Substitutions in a nanobody designed against SH3 domain-binding glutamic acid-rich-like protein

The target, SH3 domain-binding glutamic acid-rich-like protein from toothed whales, has the sequence: MVIRVFIASSSGFVAIKKKQQDVVRFLEANKIEFEEVDITMSEEQRQWMYKNIPLEKKPAQGNPLPPQIFNGNRYCGDYDSFFESKESNTVFSFLGLKSQLASKAEP

The binder is a nanobody, and its starting sequence is: QVQLVESGGGLVQSGDSLRLSCTASGRTLSGQPVGWYRQAPGKRRELVADIYSSGSTNYADSVKGRFTISRDNTKDTVYLQMNSLKPEDTAVYYCNALFLVDFKEYWGKGTQVTVSS

Folding the sequences together gives this model.
Amino acid sequence: MVIRVFIASSSGFVAIKKKQQDVVRFLEANKIEFEEVDITMSEEQRQWMYKNIPLEKKPAQGNPLPPQIFNGNRYCGDYDSFFESKESNTVFSFLGLKSQLASKAEP
Amino acid sequence: QVQLVESGGGLVQSGDSLRLSCTASGRTLSGQPVGWYRQAPGKRRELVADIYSSGSTNYADSVKGRFTISRDNTKDTVYLQMNSLKPEDTAVYYCNALFLVDFKEYWGKGTQVTVSS
């Protein structure tokens, strides 16, 4: 299964762009395999994202904001959940990954 | 059909206050990210302030402490309160909203704010 980060590439909203970058940069730095899904480029992927976020995780008003993080079809969380997982050193569990050892460099 | 409309611009003196309003027709503005931008002649359009459904706000350094962005969901309106206006604040002010149902950004036509010394 692969980590999927749903993003909006064309947003003029700086806070959205910054949060998306923080997620992507973290995954890259830890050599975690992932793919970006740009919801501004695909209505199908945008609708999939909205349908597959659990109802209790959706905001009371409006629609969920990117970034949204999945492992395969399993919802991991939004930026706030991701940030909290980093602060509590539980980010691999948040992503549904077994170990941080995958990021070790080998000669 | 979505239309964003700014209002409240005008000609004022240095030190005065103005309150800009942004409304939408065709869709509900509540729950959507909304921002105020401005563009002075010969300059790039710049973010002034934005507000999210969470109540989180961001401000450009040049306006912190003087401008306040706020939202009234019962009136479906976003405001920019501009206090202690300076000639440097002279610009066309634009409302921008991101509608998450189709992930499209819309811009208003802008409202002119002119601050005389």

The site on the target includes the stretch from Ala8 to Ile16, the loop residues Ile39 and Thr40, a helix bearing Arg46 and Tyr50, and the loop from Gln61 to Pro66. At the start, the binder's three variable loops (CDR1, CDR2 and CDR3) all touch it, as does its framework Tyr37. Numbering is sequential along each chain, without an antibody scheme. All structures and outcomes here come from a prediction model, and none is measured in the lab. Each trial makes one substitution in the working design, the best so far, and is compared with it.

Trial 1 makes Asn96→Phe in CDR3 and is predicted to stabilize the complex. Asparagine packs against target Phe13, while phenylalanine reaches Gly12 as well, and its nonpolar ring is probably the better neighbour for an aromatic side chain. Elsewhere, binder Phe103 gains contact with target Thr40 and binder Glu105 gains a hydrogen bond to target Ser11, though binder Tyr52 loses its bond to the target's Ala15 backbone. Phe96 enters the working design.

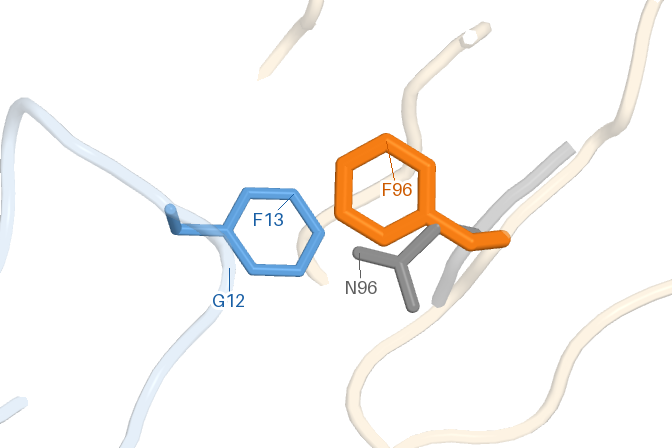
Asn96→Phe beside target Gly12 and Phe13, with the old side chain gray, the new one orange and target residues blue. In every panel, a dashed line is a polar contact in that particular model; the discussion ignores those that don't recur across predictions.

Trial 2, Ala97→Met in CDR3, scores below the working design. Alanine only grazes target Phe13, and the model cannot place the methionine variant reliably. The longer side chain may disturb the base of the loop. Ala97 stays.

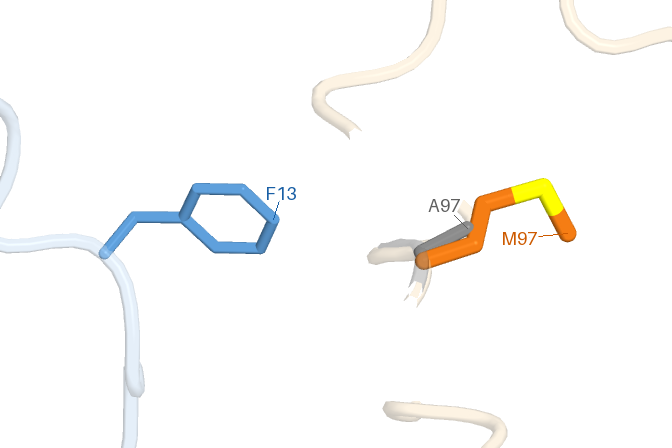
Ala97→Met with target Phe13.

In trial 3, Gly35→Val in CDR1 has a strongly negative predicted effect. Glycine lies at the edge of contact with target Phe13, and the variant has no dependable bound structure. Having no side chain, glycine may leave room for the target's ring that a branched valine would fill. It is retained.

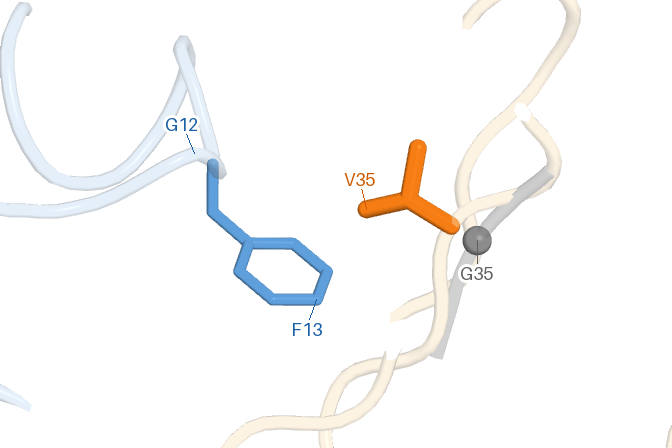
Gly35→Val laid onto the earlier design's pose, with target Gly12 and Phe13.

With Phe103→Gln in CDR3, trial 4 is much less likely to bind, by the model. Phenylalanine nestles among target Ala8, Ile39, Thr40, Arg46 and Pro66, whereas the glutamine variant's placement is uncertain. A flexible amide is presumably a poor substitute for a ring among these largely nonpolar surfaces. Phe103 remains.

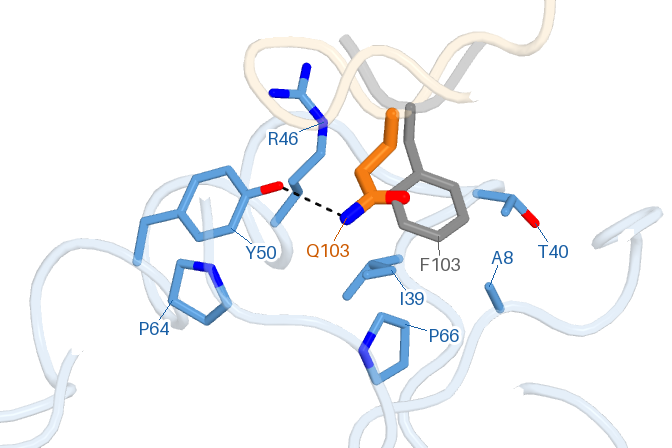
Phe103→Gln among target Ala8, Ile39, Thr40, Arg46, Tyr50, Pro64 and Pro66.

Trial 5, Glu105→Gly in CDR3, is predicted to destabilize the complex greatly. Glutamate hydrogen-bonds to target Ser11 and the Gly12 backbone, and rests against Ser11 and Phe13. Glycine has no side chain for any of this, which may be why no reliable pose emerges. Glu105 is kept.

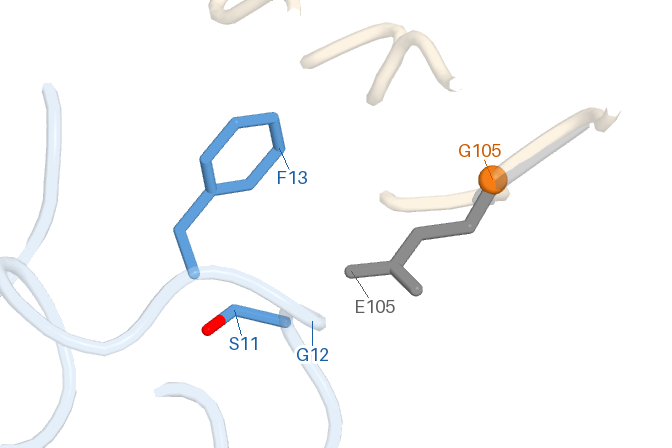
Glu105→Gly with target Ser11, Gly12 and Phe13.

Trial 6 makes Asp50→Tyr in the binder's CDR2 and scores far below the working design. Aspartate sits against target Phe13, and with tyrosine the model finds no convincing arrangement. Aromatic rings often pair well, but this position may be too cramped for one. Aspartate stays.

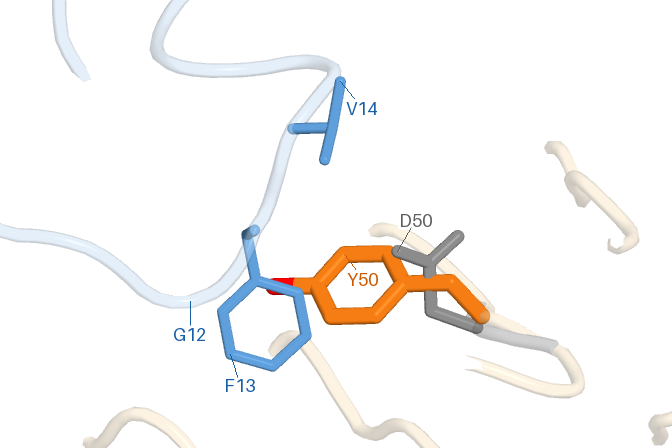
Binder Asp50→Tyr laid onto the earlier design's pose, with target Gly12, Phe13 and Val14.

For trial 7, Pro33→Phe in CDR1, the predicted effect is strongly negative. Proline touches target Phe13 and Leu65, while the variant's contacts cannot be read with confidence. Added bulk, or the loss of proline's hold on the backbone, could be responsible. Pro33 is retained.

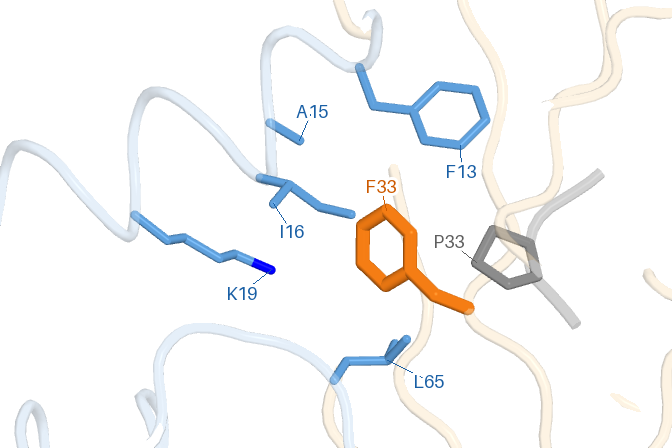
Pro33→Phe near target Phe13, Ala15, Ile16, Lys19 and Leu65.

Trial 8, Tyr52→Thr in CDR2, is less likely to bind, by the model. Tyrosine spreads across target Phe13, Ala15 and Ile16. The threonine variant is not docked reliably, and its short side chain probably cannot cover that nonpolar patch. Tyr52 remains.

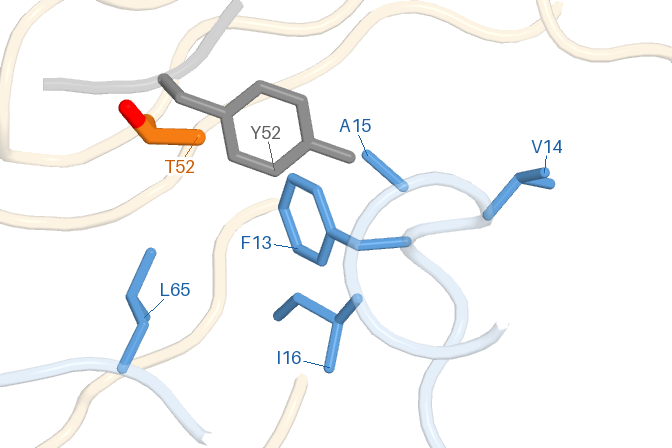
Tyr52→Thr with target Phe13, Val14, Ala15, Ile16 and Leu65.

In trial 9, Phe103→Asp is predicted to destabilize the complex severely. The ring that lies between target Ile39, Arg46, Pro66 and their neighbours is gone, and no trustworthy pose results. Aspartate could in principle pair with the arginine, but this result and the glutamine one suggest that the pocket prefers nonpolar bulk. Phenylalanine stays.

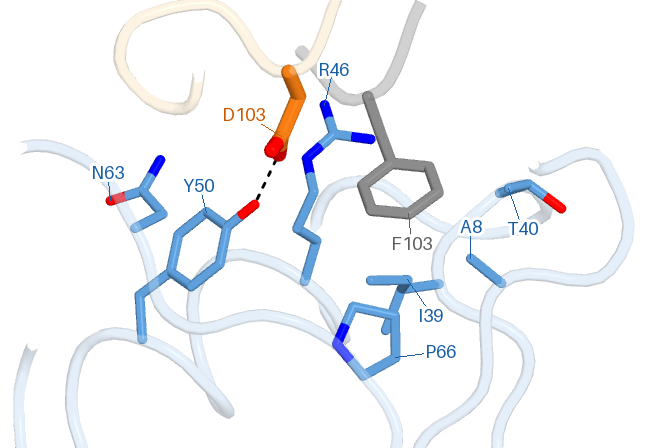
Phe103→Asp among target Ala8, Ile39, Thr40, Arg46, Tyr50, Asn63 and Pro66.

Trial 10, Leu98→Trp in CDR3, scores below the working design. Leucine packs against target Phe13, and the tryptophan variant's binding mode is unresolved. Both residues are hydrophobic, so size or shape is the likelier problem. Leu98 is kept.

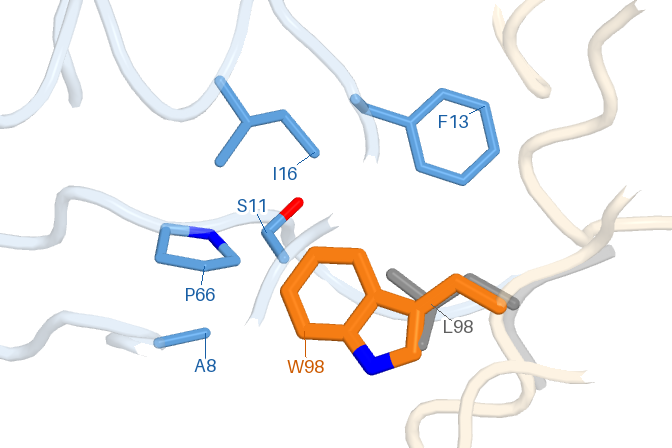
Leu98→Trp near target Ala8, Ser11, Phe13, Ile16 and Pro66.

Trial 11 makes Asp102→Glu in CDR3, and the predicted effect is strongly positive. Both acids only brush target Arg46, so the contacts do not explain the gain. The extra methylene might position the negative charge better near the arginine, or alter the loop's preferred shape. Glu102 is carried forward.

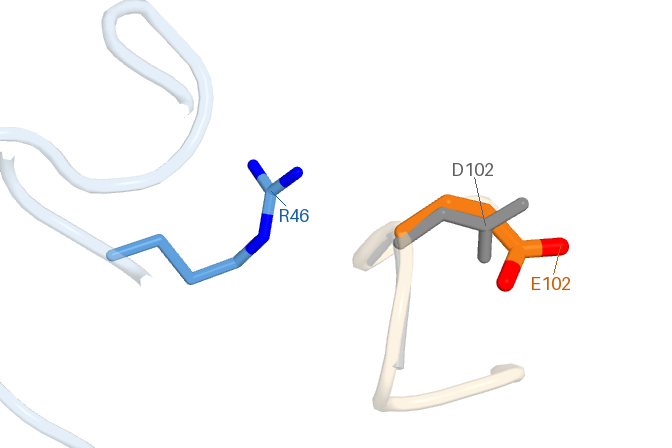
Asp102→Glu beside target Arg46.

Trial 12, Val101→Ala in CDR3, scores about level with the working design. Either residue hydrogen-bonds to target Arg46 through its own backbone, which probably explains why trimming the side chain matters little. Val101 stays.

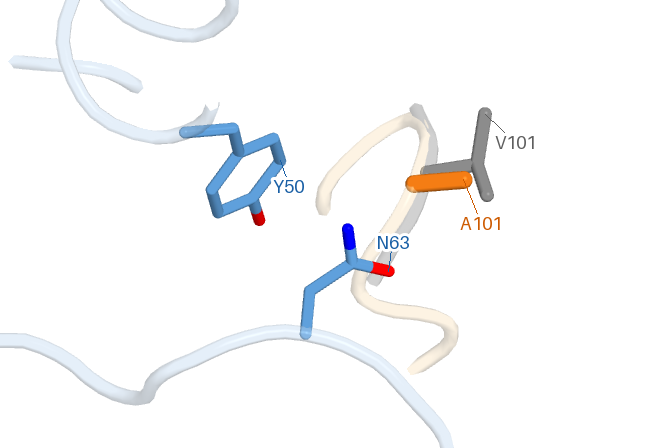
Val101→Ala with target Tyr50 and Asn63.

In trial 13, Ser30→Tyr in CDR1 leaves predicted binding essentially unchanged. Serine hardly reaches target Gln61, whereas tyrosine packs against it. The added contact with a polar residue at the rim seems to be worth little, and Ser30 remains.

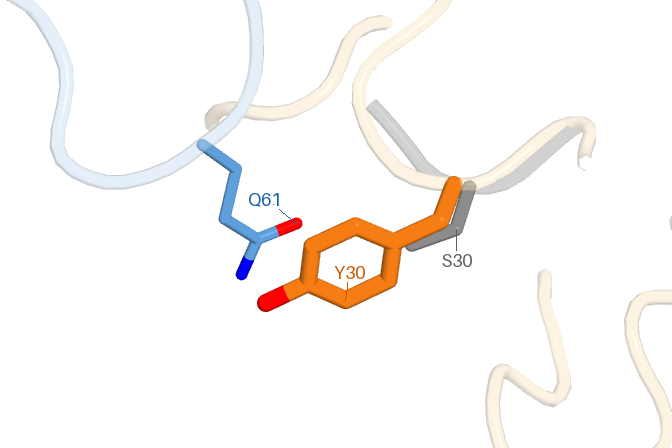
Ser30→Tyr beside target Gln61.

Trial 14, Leu100→Pro in CDR3, is predicted to destabilize the complex. Proline keeps leucine's backbone hydrogen bond to target Tyr50 and its packing on Asn63 and Leu65. Elsewhere, binder Pro33 picks up contact with target Leu65, which has come and gone between models, and binder Tyr52 loses target Ile16. The local contacts do not account for the drop, though proline may strain the loop. Leu100 is retained.

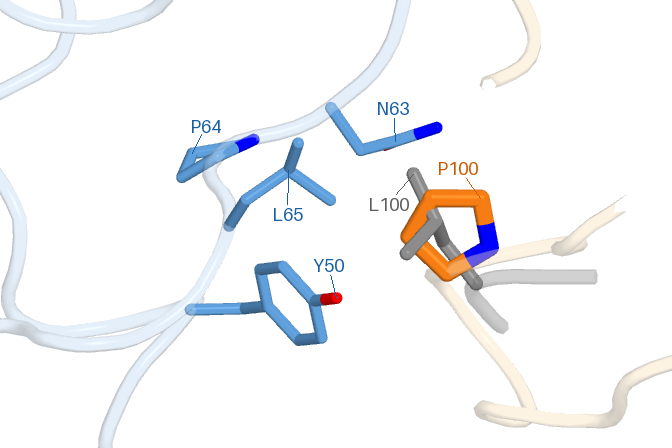
Leu100→Pro with target Tyr50, Asn63, Pro64 and Leu65.

Trial 15 makes Phe96→Asn, restoring the starting residue, and scores below the working design. Asparagine still touches target Phe13 but not Gly12, and binder Glu105 stops packing on target Ser11. This agrees with trial 1 and suggests that the ring still helps with Glu102 present. Phe96 stays.

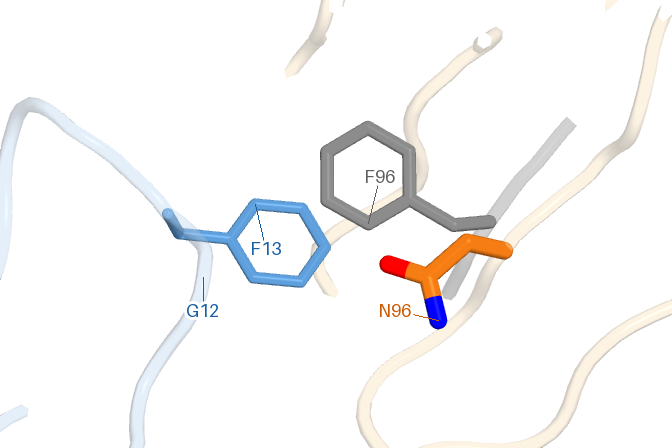
Phe96→Asn beside target Gly12 and Phe13.

With Glu105→Tyr, trial 16 is far less likely to bind, by the model. Tyrosine packs against target Ser10, Ser11 and Phe13 but lacks glutamate's hydrogen bonds to Ser11 and the Gly12 backbone. Binder Phe103 also loses target Thr40. Since both glycine and tyrosine fare badly, the carboxylate's bonds appear to matter more than filling the space. Glu105 is kept.

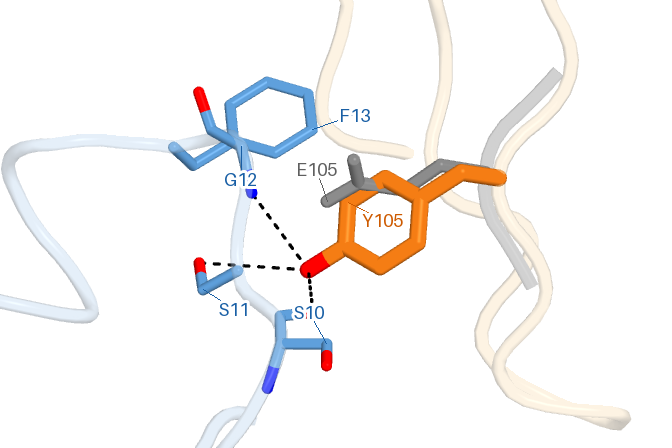
Glu105→Tyr with target Ser10, Ser11, Gly12 and Phe13.

For trial 17, Tyr52→Met, the predicted effect is negative. In the working design tyrosine now covers target Phe13, Ala15, Ile16 and Leu65, and methionine keeps only Ile16. Together with the threonine result, this points to a need for a broad, flat ring. Tyr52 remains.

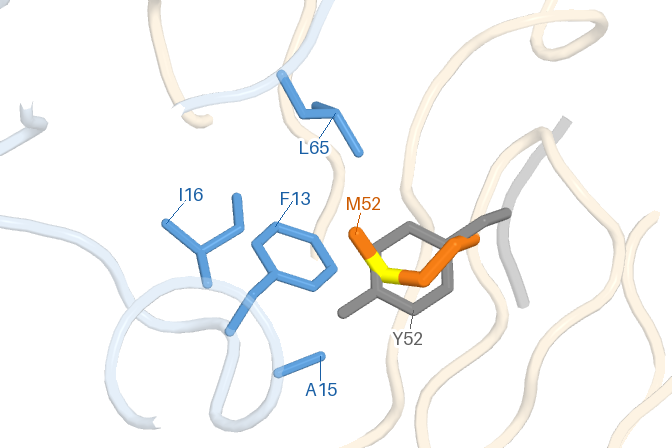
Tyr52→Met with target Phe13, Ala15, Ile16 and Leu65.

Trial 18, Asn58→Leu in CDR2, is predicted to stabilize the complex. Asparagine merely skims target Ala15, while leucine packs against Val14, a nonpolar pairing that plausibly helps. Binder Pro33 regains target Leu65 and binder Tyr52 recovers its bond to the target's Ala15 backbone. In exchange, binder Leu47 loses target Val14 and binder Tyr52 loses target Ile16. Leu58 joins the working design.

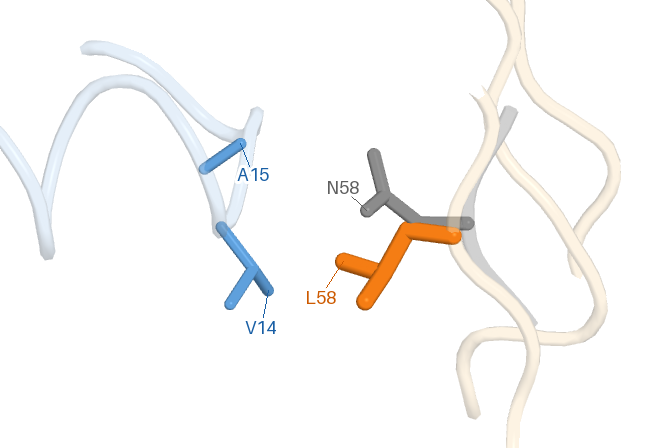
Asn58→Leu beside target Val14 and Ala15.

The best design carries Asn58→Leu/Asn96→Phe/Asp102→Glu and scores far above the start, with a confidently modelled interface. Its sequence is: QVQLVESGGGLVQSGDSLRLSCTASGRTLSGQPVGWYRQAPGKRRELVADIYSSGSTLYADSVKGRFTISRDNTKDTVYLQMNSLKPEDTAVYYCFALFLVEFKEYWGKGTQVTVSS

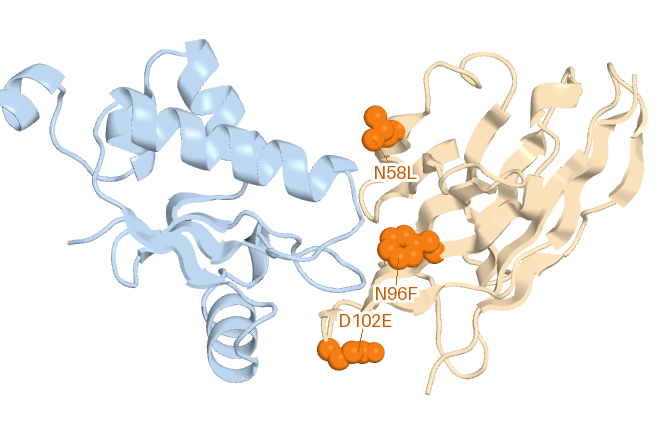
The final complex, with the target pale blue, the binder pale orange and side chains that differ from the start shown as orange spheres.

The predictions favor a binder that fits closely around target Phe13, using Pro33, Asp50, Tyr52, Phe96 and Leu98. Aromatic rings suit binder positions 52 and 96, but larger residues at 33, 35, 50, 97 and 98 all score worse, so added bulk near Phe13 is no general remedy. The neighbouring target Val14 is well served by a nonpolar leucine at binder position 58.

The predictions also favor phenylalanine over polar or charged residues at binder position 103, in the pocket formed by target Ala8, Ile39, Thr40, Arg46 and Pro66. Target Ser11 and the Gly12 backbone call for hydrogen bonds, supplied by binder Glu105, with binder Tyr37 also bonding to Gly12. Near target Arg46, glutamate is preferred to aspartate at binder position 102, for reasons the contacts leave open. The binder's backbone at 100 and 101 bonds to target Tyr50 and Arg46, with leucine favored over proline at 100, while positions 101 and 30 tolerate the substitutions tried. The changes to avoid, by the model, are crowding target Phe13, removing the binder's rings at 52, 96 or 103, and giving up the hydrogen bonds of its Glu105.